# Nanobody design against a Chitinophagaceae cupin domain-containing protein

The target is a cupin domain-containing protein from a Chitinophagaceae bacterium.

Target sequence: MRYLIVFACFSVTNLFAQSHVSLDTLIPKGAYENISLQPLNSDSNVTSIVIWIKEEVKPHLHATHSEHAYILEGSGRMLLDGKTIDVKAGDLIFMPQGIVHAVKVTSAVPMKVLSIQAPAFDGKDRIAVDVQW

Starting nanobody, numbered sequentially: QVQLVESGGALVQPGGSLRLSCAASGFTSDILAMRWYRQAPGKEREWVAGMISITGSKSYEDSVKGRFTISRDDARNTVYLQMNSLKPEDTAVYYCNVEIDDYYWGQGTQVTVSS

All structures and changes in binding described here are computed predictions, not measurements.

## 1. R35P, M51N and E99L

R35P, M51N and E99L leave the nanobody an equally good binder in the prediction, so the starting design stays. In CDR1, Pro35 gives up the hydrogen bond from Arg35 to the backbone of target Gly123. In CDR3, Leu99 rests against target Phe121 as the glutamate did, while CDR2 position 51 makes no lasting contact with either side chain. Binder residues 29 and 30 also lose their hydrogen bonds to target Leu37, and the contacts show no clear compensation.

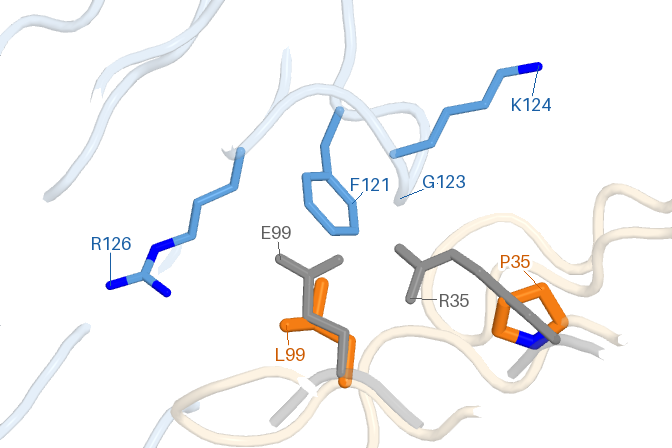
E99L and R35P near target Phe121, Gly123 and Arg126, with old side chains gray, new ones orange and target residues blue. Each close-up shows one of several predicted models, with close polar atoms joined by dashes; the text goes by what most predictions agree on, which may be fewer bonds.

## 2. I52V and E99L

By the model's reckoning, the I52V and E99L variant is a weaker binder than the starting design, and it is dropped. Ile52 in CDR2 lies against target Phe121 and Asp122, and Glu99 also meets Phe121. Changing both may disturb the fit around that ring, but the variant has no reliable predicted placement to confirm this.

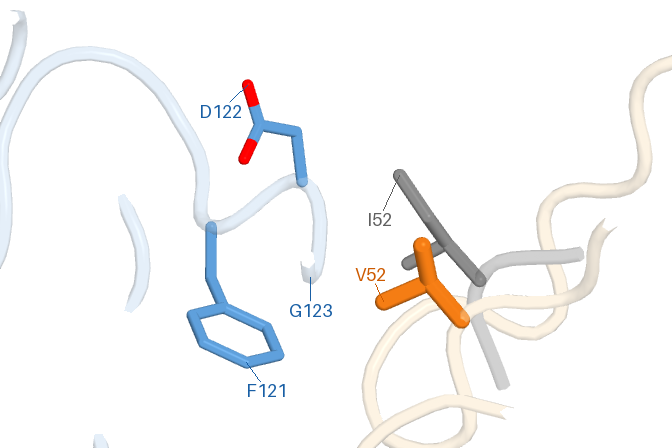
I52V beside target Phe121, Asp122 and Gly123.

## 3. A33L and E99Q

A33L with E99Q yields a binder predicted to grip the target less firmly than the starting design, which is kept. Ala33 in CDR1 and Glu99 both touch target Phe121. Leucine may crowd a space that suits alanine, while glutamine removes a charge, but the modelled complex is too uncertain to show the new contacts.

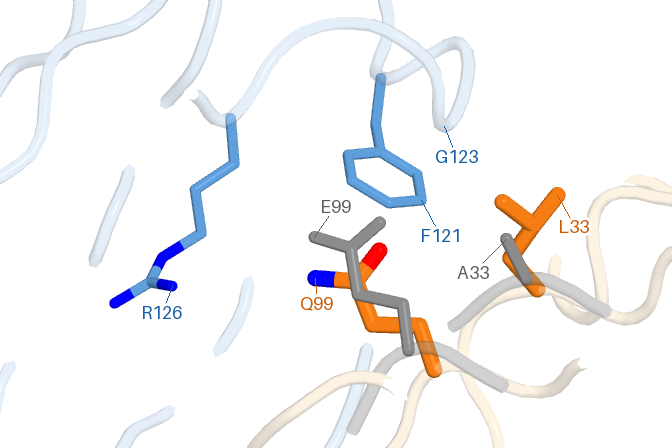
E99Q and A33L near target Phe121, Gly123 and Arg126.

## 4. D30G, R35P and I52V

Carrying D30G, R35P and I52V, the nanobody is predicted to bind better than the starting design, and it becomes the best design so far. Gly30 in CDR1 loses the aspartate's salt bridge to target Lys29 and its contact with Pro39, but keeps the backbone-to-backbone hydrogen bond with Leu37. Pro35 only grazes target Gly123, and Val52 still covers Phe121 and Asp122.

Binder Ser29, Leu32 and Thr55 gain packing against target Ser36, Ile49 and Ser42 respectively, while Glu99 leaves Phe121. Smaller side chains may let the loops settle closer, though no single mutation can be credited.

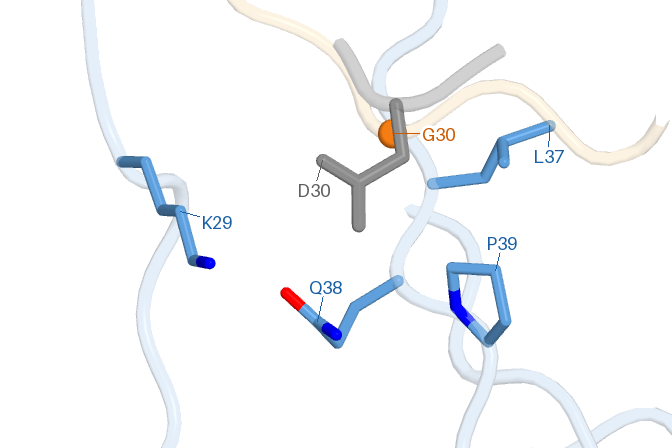
D30G beside target Lys29, Leu37 and Pro39.

## 5. I54L and Y103D

With I54L and Y103D, this binder is predicted to grip the target about as well as variant 4, which remains the best design so far. Leu54 in CDR2 meets target Pro39, Asn41 and Ser42, as the similarly sized isoleucine did. In CDR3, Asp103 loses the tyrosine's faint contact with target Arg126. Binder Glu99 trades its salt bridge with Arg126 for packing on Phe121, and Asp101 loses a hydrogen bond to target Asn34.

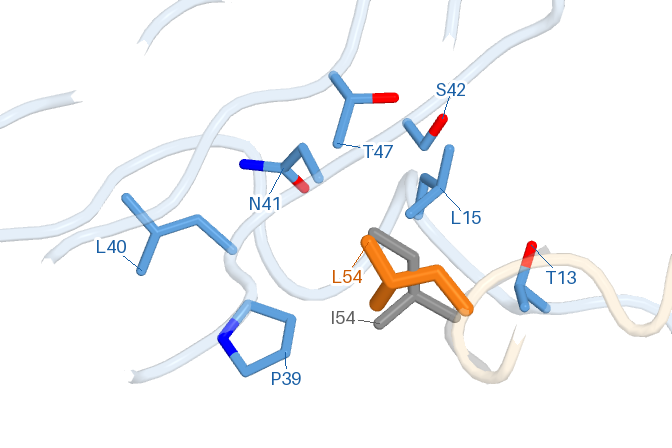
I54L among target Pro39, Leu40, Asn41 and Ser42.

## 6. I54L and E99L

I54L and E99L, when placed in variant 4, leave predicted binding where it was and are not kept. Leu54 now also reaches target Leu40. Leu99 cannot form the salt bridge with target Arg126, but packs against both that residue and Phe121. Binder Ala33 gains contact with target Gly123, while Thr55, Ile100 and Asp101 lose their hold on target Ser42, Ile35 and Asn34 respectively. The gains and losses seem to cancel.

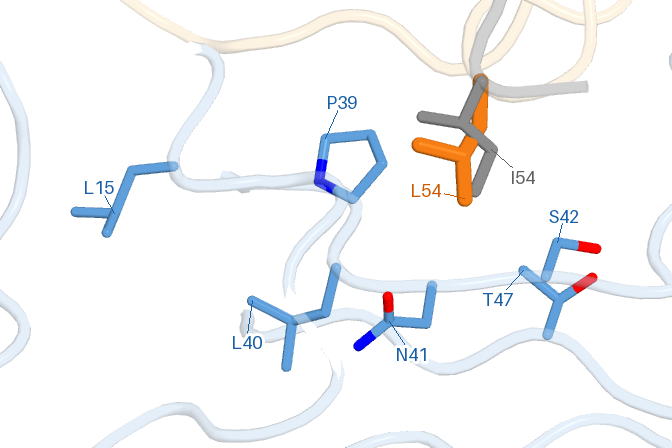
I54L with target Pro39 through Ser42 and Thr47.

## 7. V52I, I100V and Y103F

V52I, I100V and Y103F leave the nanobody a weaker predicted binder than variant 4, and are discarded. The restored Ile52 touches target Phe121 and Asp122 just as valine does, and Val100 in CDR3 keeps the contact with target Ile35. Phe103 loses only a glancing contact with target Arg126. These small differences do not explain the decline.

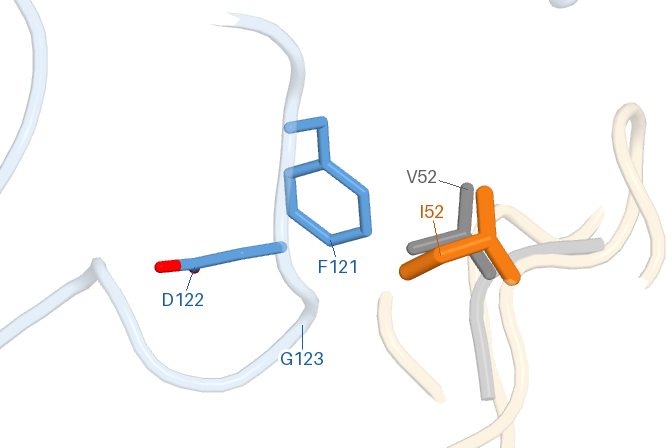
V52I next to target Phe121, Asp122 and Gly123.

## 8. A33G and I54L

By the model's reckoning, the A33G and I54L variant is as good a binder as variant 4, which stays in place. Ala33 only brushes target Phe121 and Gly123, and glycine still brushes Phe121, so the methyl group appears to add little. Leu54 again extends to target Leu40, while binder Val52 slips off target Asp122.

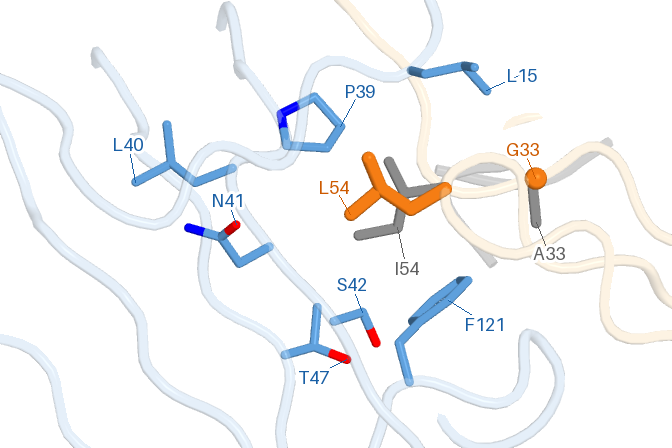
I54L and A33G with target Pro39 through Ser42 and Phe121.

## 9. L32I and D101W

L32I with D101W yields a binder expected to grip the target far less firmly than variant 4, and both are dropped. Leu32 in CDR1 sits in a hydrophobic patch of target Pro39, Ile49 and Phe121, where isoleucine's branching near the backbone may fit poorly. Asp101 in CDR3 hydrogen-bonds to target Asn34 and lies against Ile35, a spot that may lack room for tryptophan. No dependable bound structure emerges, so either could be responsible.

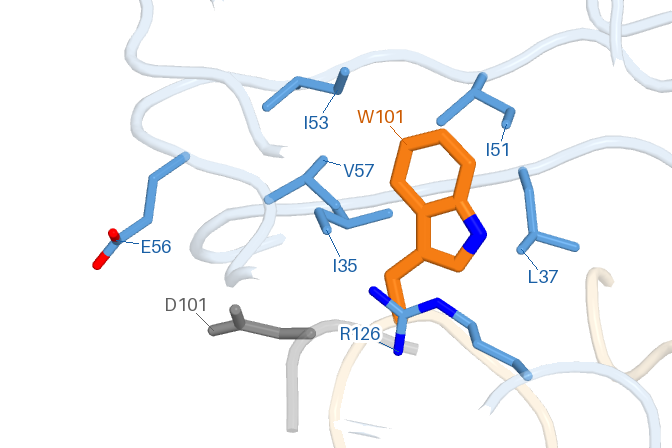
D101W near target Ile35, Leu37 and Arg126, with the variant laid onto the earlier design's pose.

## 10. I54L, E99L and Y103D

Carrying I54L, E99L and Y103D, the nanobody is predicted to bind like variant 4 and does not replace it. Leu54 spans target Pro39 through Ser42, Leu99 moves from target Arg126 to Phe121, and Asp103 makes no stable contact. Binder Asp102 takes over the salt bridge with Arg126. Since this differs from variant 6 only by Y103D, the tyrosine seems dispensable here.

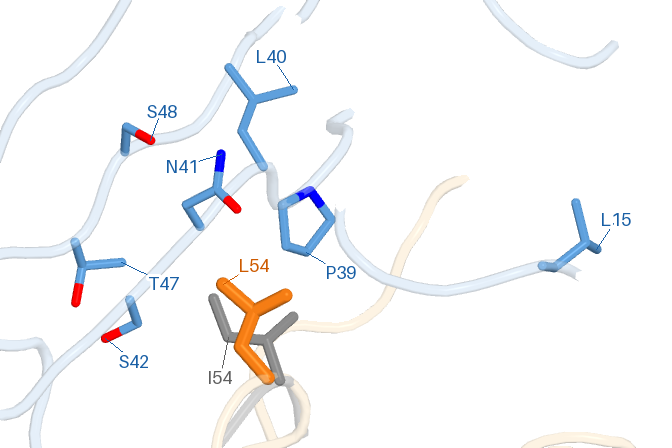
I54L against target Pro39, Leu40, Asn41 and Ser42.

## 11. I54E and T55D

With I54E and T55D, this binder grips the target far worse than variant 4 in the prediction, and is set aside. Ile54 covers target Pro39, Asn41 and Ser42, and its CDR2 neighbor Thr55 touches Ser42. The model cannot place the variant with confidence. Adjacent carboxylates are probably costly to pull out of water against this uncharged stretch.

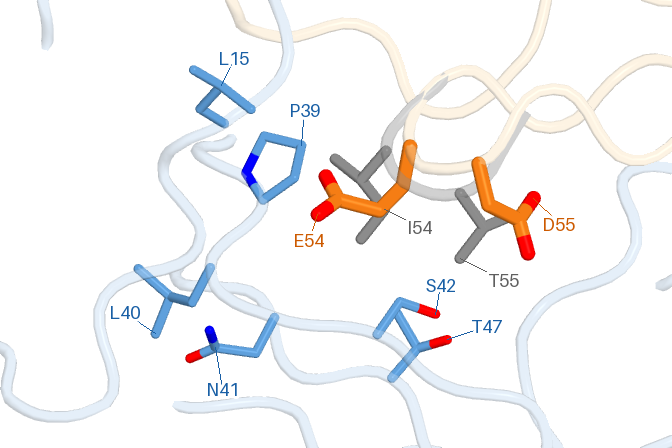
I54E and T55D near target Pro39 through Ser42 and Thr47.

## 12. A33G, M51N and I54L

A33G, M51N and I54L, when placed in variant 4, shift predicted binding favorably, making this the best design so far. Gly33 has no lasting target contact, and Leu54 adds target Leu40 to its partners. Binder Glu99 leaves target Arg126 for Phe121, and Asp101 loses its hydrogen bond to target Asn34.

Variant 8 differs only in lacking M51N, so that mutation makes the difference in this setting. Neither Met51 nor Asn51 steadily touches the target, which suggests an indirect effect, perhaps on the shape of CDR2.

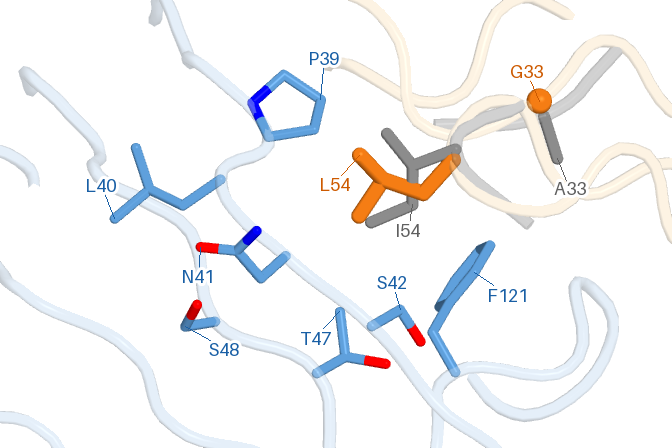
I54L and A33G near target Pro39, Leu40, Ser42 and Phe121.

## 13. P35T and L54Y

P35T and L54Y leave the nanobody a far weaker predicted binder than variant 12, and neither is kept. Pro35 has no steady contact to lose, though threonine could alter the local backbone. Leu54 fits along target Pro39 through Ser42, where a tyrosine ring may be too large. With no trustworthy model of the complex, both explanations remain tentative.

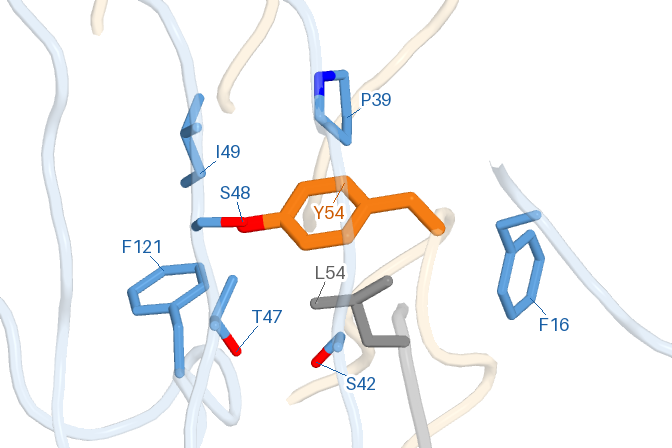
L54Y near target Pro39, Ser42, Thr47 and Ile49.

## 14. S29I and T55S

By the model's reckoning, the S29I and T55S variant is a much weaker binder than variant 12, and it is discarded. Ser29 in CDR1 lies against target Ser36 and hydrogen-bonds to the backbone of Leu37. Isoleucine has no hydroxyl and may crowd that strand, while Ser55 lacks a methyl group that may help threonine meet target Ser42. The variant's position on the target is unresolved.

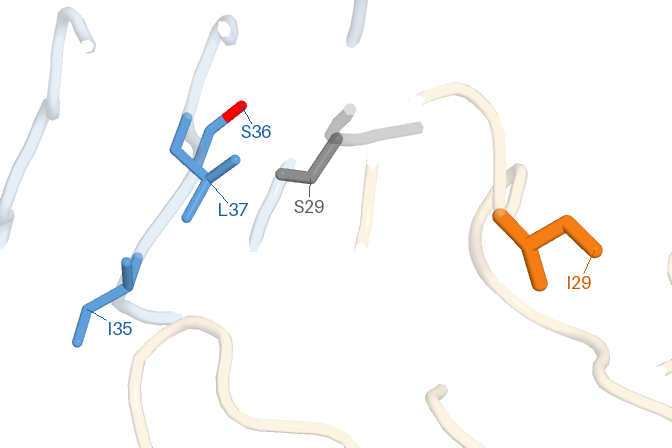
S29I beside target Ile35, Ser36 and Leu37, with the variant laid onto the earlier design's pose.

## 15. T28V, L32F and I100M

T28V, L32F and I100M yield a binder predicted to grip the target far less firmly than variant 12, which is retained. Thr28 in CDR1 hydrogen-bonds to the backbone of target Gly30 and Ala31, and valine lacks its hydroxyl. Leu32 nestles among target Leu37, Pro39, Ile49 and Phe121, while Ile100 rests on target Ile35. Phenylalanine and methionine keep these sites hydrophobic but change their shape. No convincing complex is found, and the effects cannot be separated.

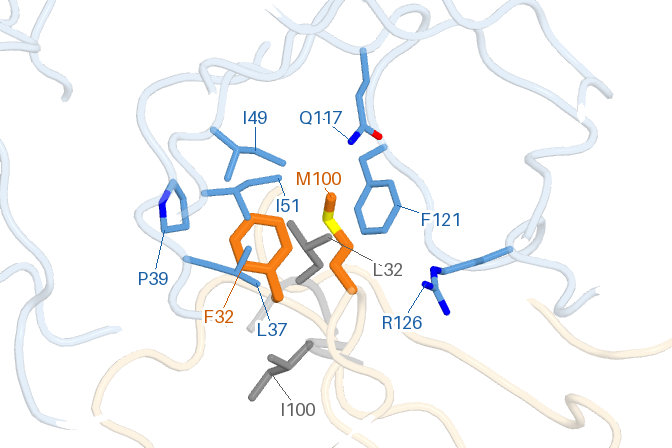
L32F and I100M near target Leu37, Pro39, Ile49 and Phe121.

## 16. E99L and D102L

Carrying E99L and D102L, the nanobody is predicted to bind better than variant 12 and becomes the best design so far. Leu99 keeps the contact with target Phe121. In CDR3, Asp102 has no steady partner, whereas Leu102 packs against target Arg126 and Ala128, plausibly using the nonpolar stem of the arginine. Binder Ser59 gains a hydrogen bond to the backbone of target Asp122, Tyr103 reaches target Lys58, and Leu32 loses target Leu37.

Earlier variants with E99L show no gain, which hints at Leu102, but D102L is not tested alone.

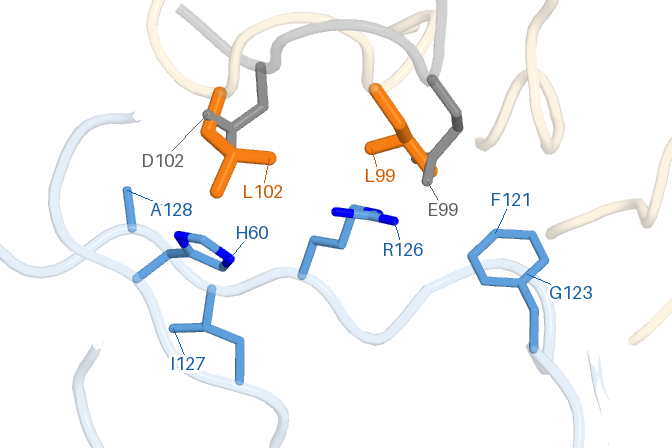
E99L and D102L with target Phe121, Arg126 and Ala128.

## 17. L32K, P35Y and S59A

With L32K, P35Y and S59A, this binder is expected to grip the target far worse than variant 16, and is dropped. Lysine would bring a charge to the hydrophobic patch of target Pro39, Ile49 and Phe121. Tyrosine adds bulk where Pro35 just skims target Gly123, and alanine removes the hydroxyl of Ser59 in CDR2, the likely partner of the target Asp122 backbone. Any of these could matter, as the predicted docking is unreliable.

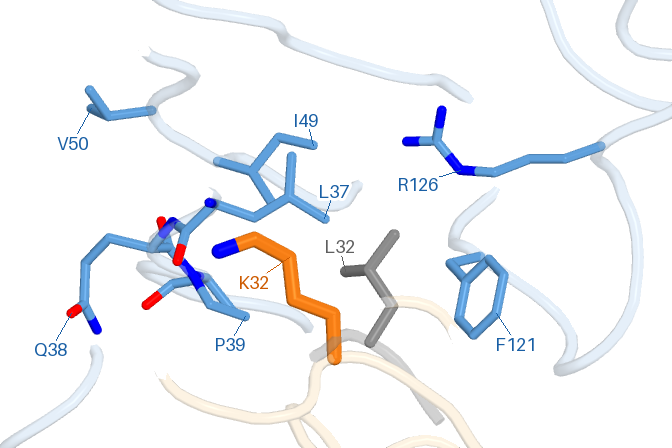
L32K near target Pro39, Ile49 and Phe121, with the variant laid onto the earlier design's pose.

## 18. G30I, V52T and T55N

G30I, V52T and T55N, when placed in variant 16, shift predicted binding very unfavorably and are not kept. A branched side chain at position 30 may disturb the backbone pairing with target Leu37. Thr52 puts a hydroxyl where valine meets target Phe121 and Asp122, and Asn55 changes the group facing target Ser42. The model settles on no clear binding arrangement, so the cause stays open.

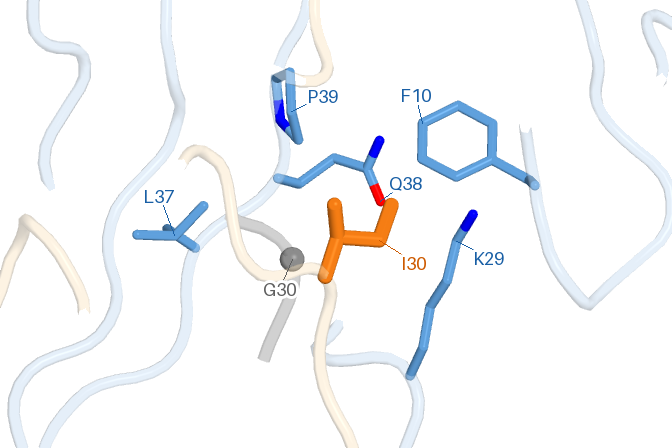
G30I beside target Lys29, Leu37 and Pro39.

## The final design and what the target favors

Variant 16 is the best design overall, with a confidently modelled interface and far better predicted binding than the start. It carries D30G, A33G, R35P, M51N, I52V, I54L, E99L and D102L.

Final sequence: QVQLVESGGALVQPGGSLRLSCAASGFTSGILGMPWYRQAPGKEREWVAGNVSLTGSKSYEDSVKGRFTISRDDARNTVYLQMNSLKPEDTAVYYCNVLIDLYYWGQGTQVTVSS

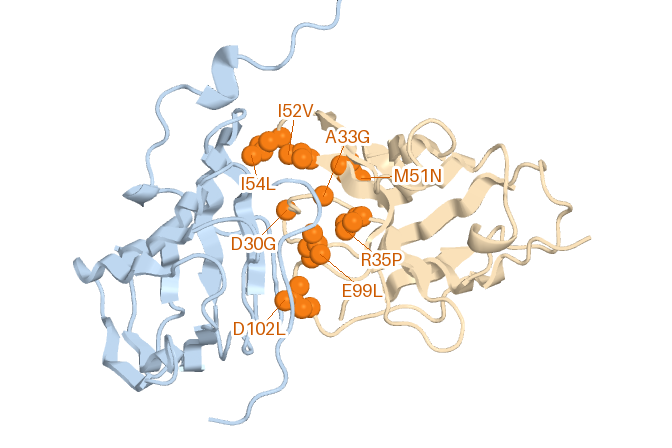
The whole final complex, with the target pale blue, the binder pale orange and side chains that differ from the start as orange spheres.

The predictions favor medium-sized aliphatic side chains around target Phe121, supplied by binder Leu32, Val52 and Leu99. Leu32 also covers target Pro39 and Ile49, and every variant replacing it fares far worse, though always alongside other mutations. Leucine or isoleucine suits binder position 54 along target Pro39 through Ser42. Binder Ile100 covers target Ile35, and Leu102 covers target Arg126 and Ala128.

The favored polar contacts mostly reach the target's backbone: binder Thr28 to Ala31, Ser29 and Gly30 to Leu37, Ser59 to Asp122, and framework Trp47 to Gly123. Salt bridges to target Lys29 and Arg126 appear dispensable, and Asn51 seems to help without touching the target.

With the caution that mutations come in groups, the predictions favor keeping binder positions 29, 30 and 33 small, retaining Thr55, and avoiding charged or aromatic side chains at positions 32 and 54.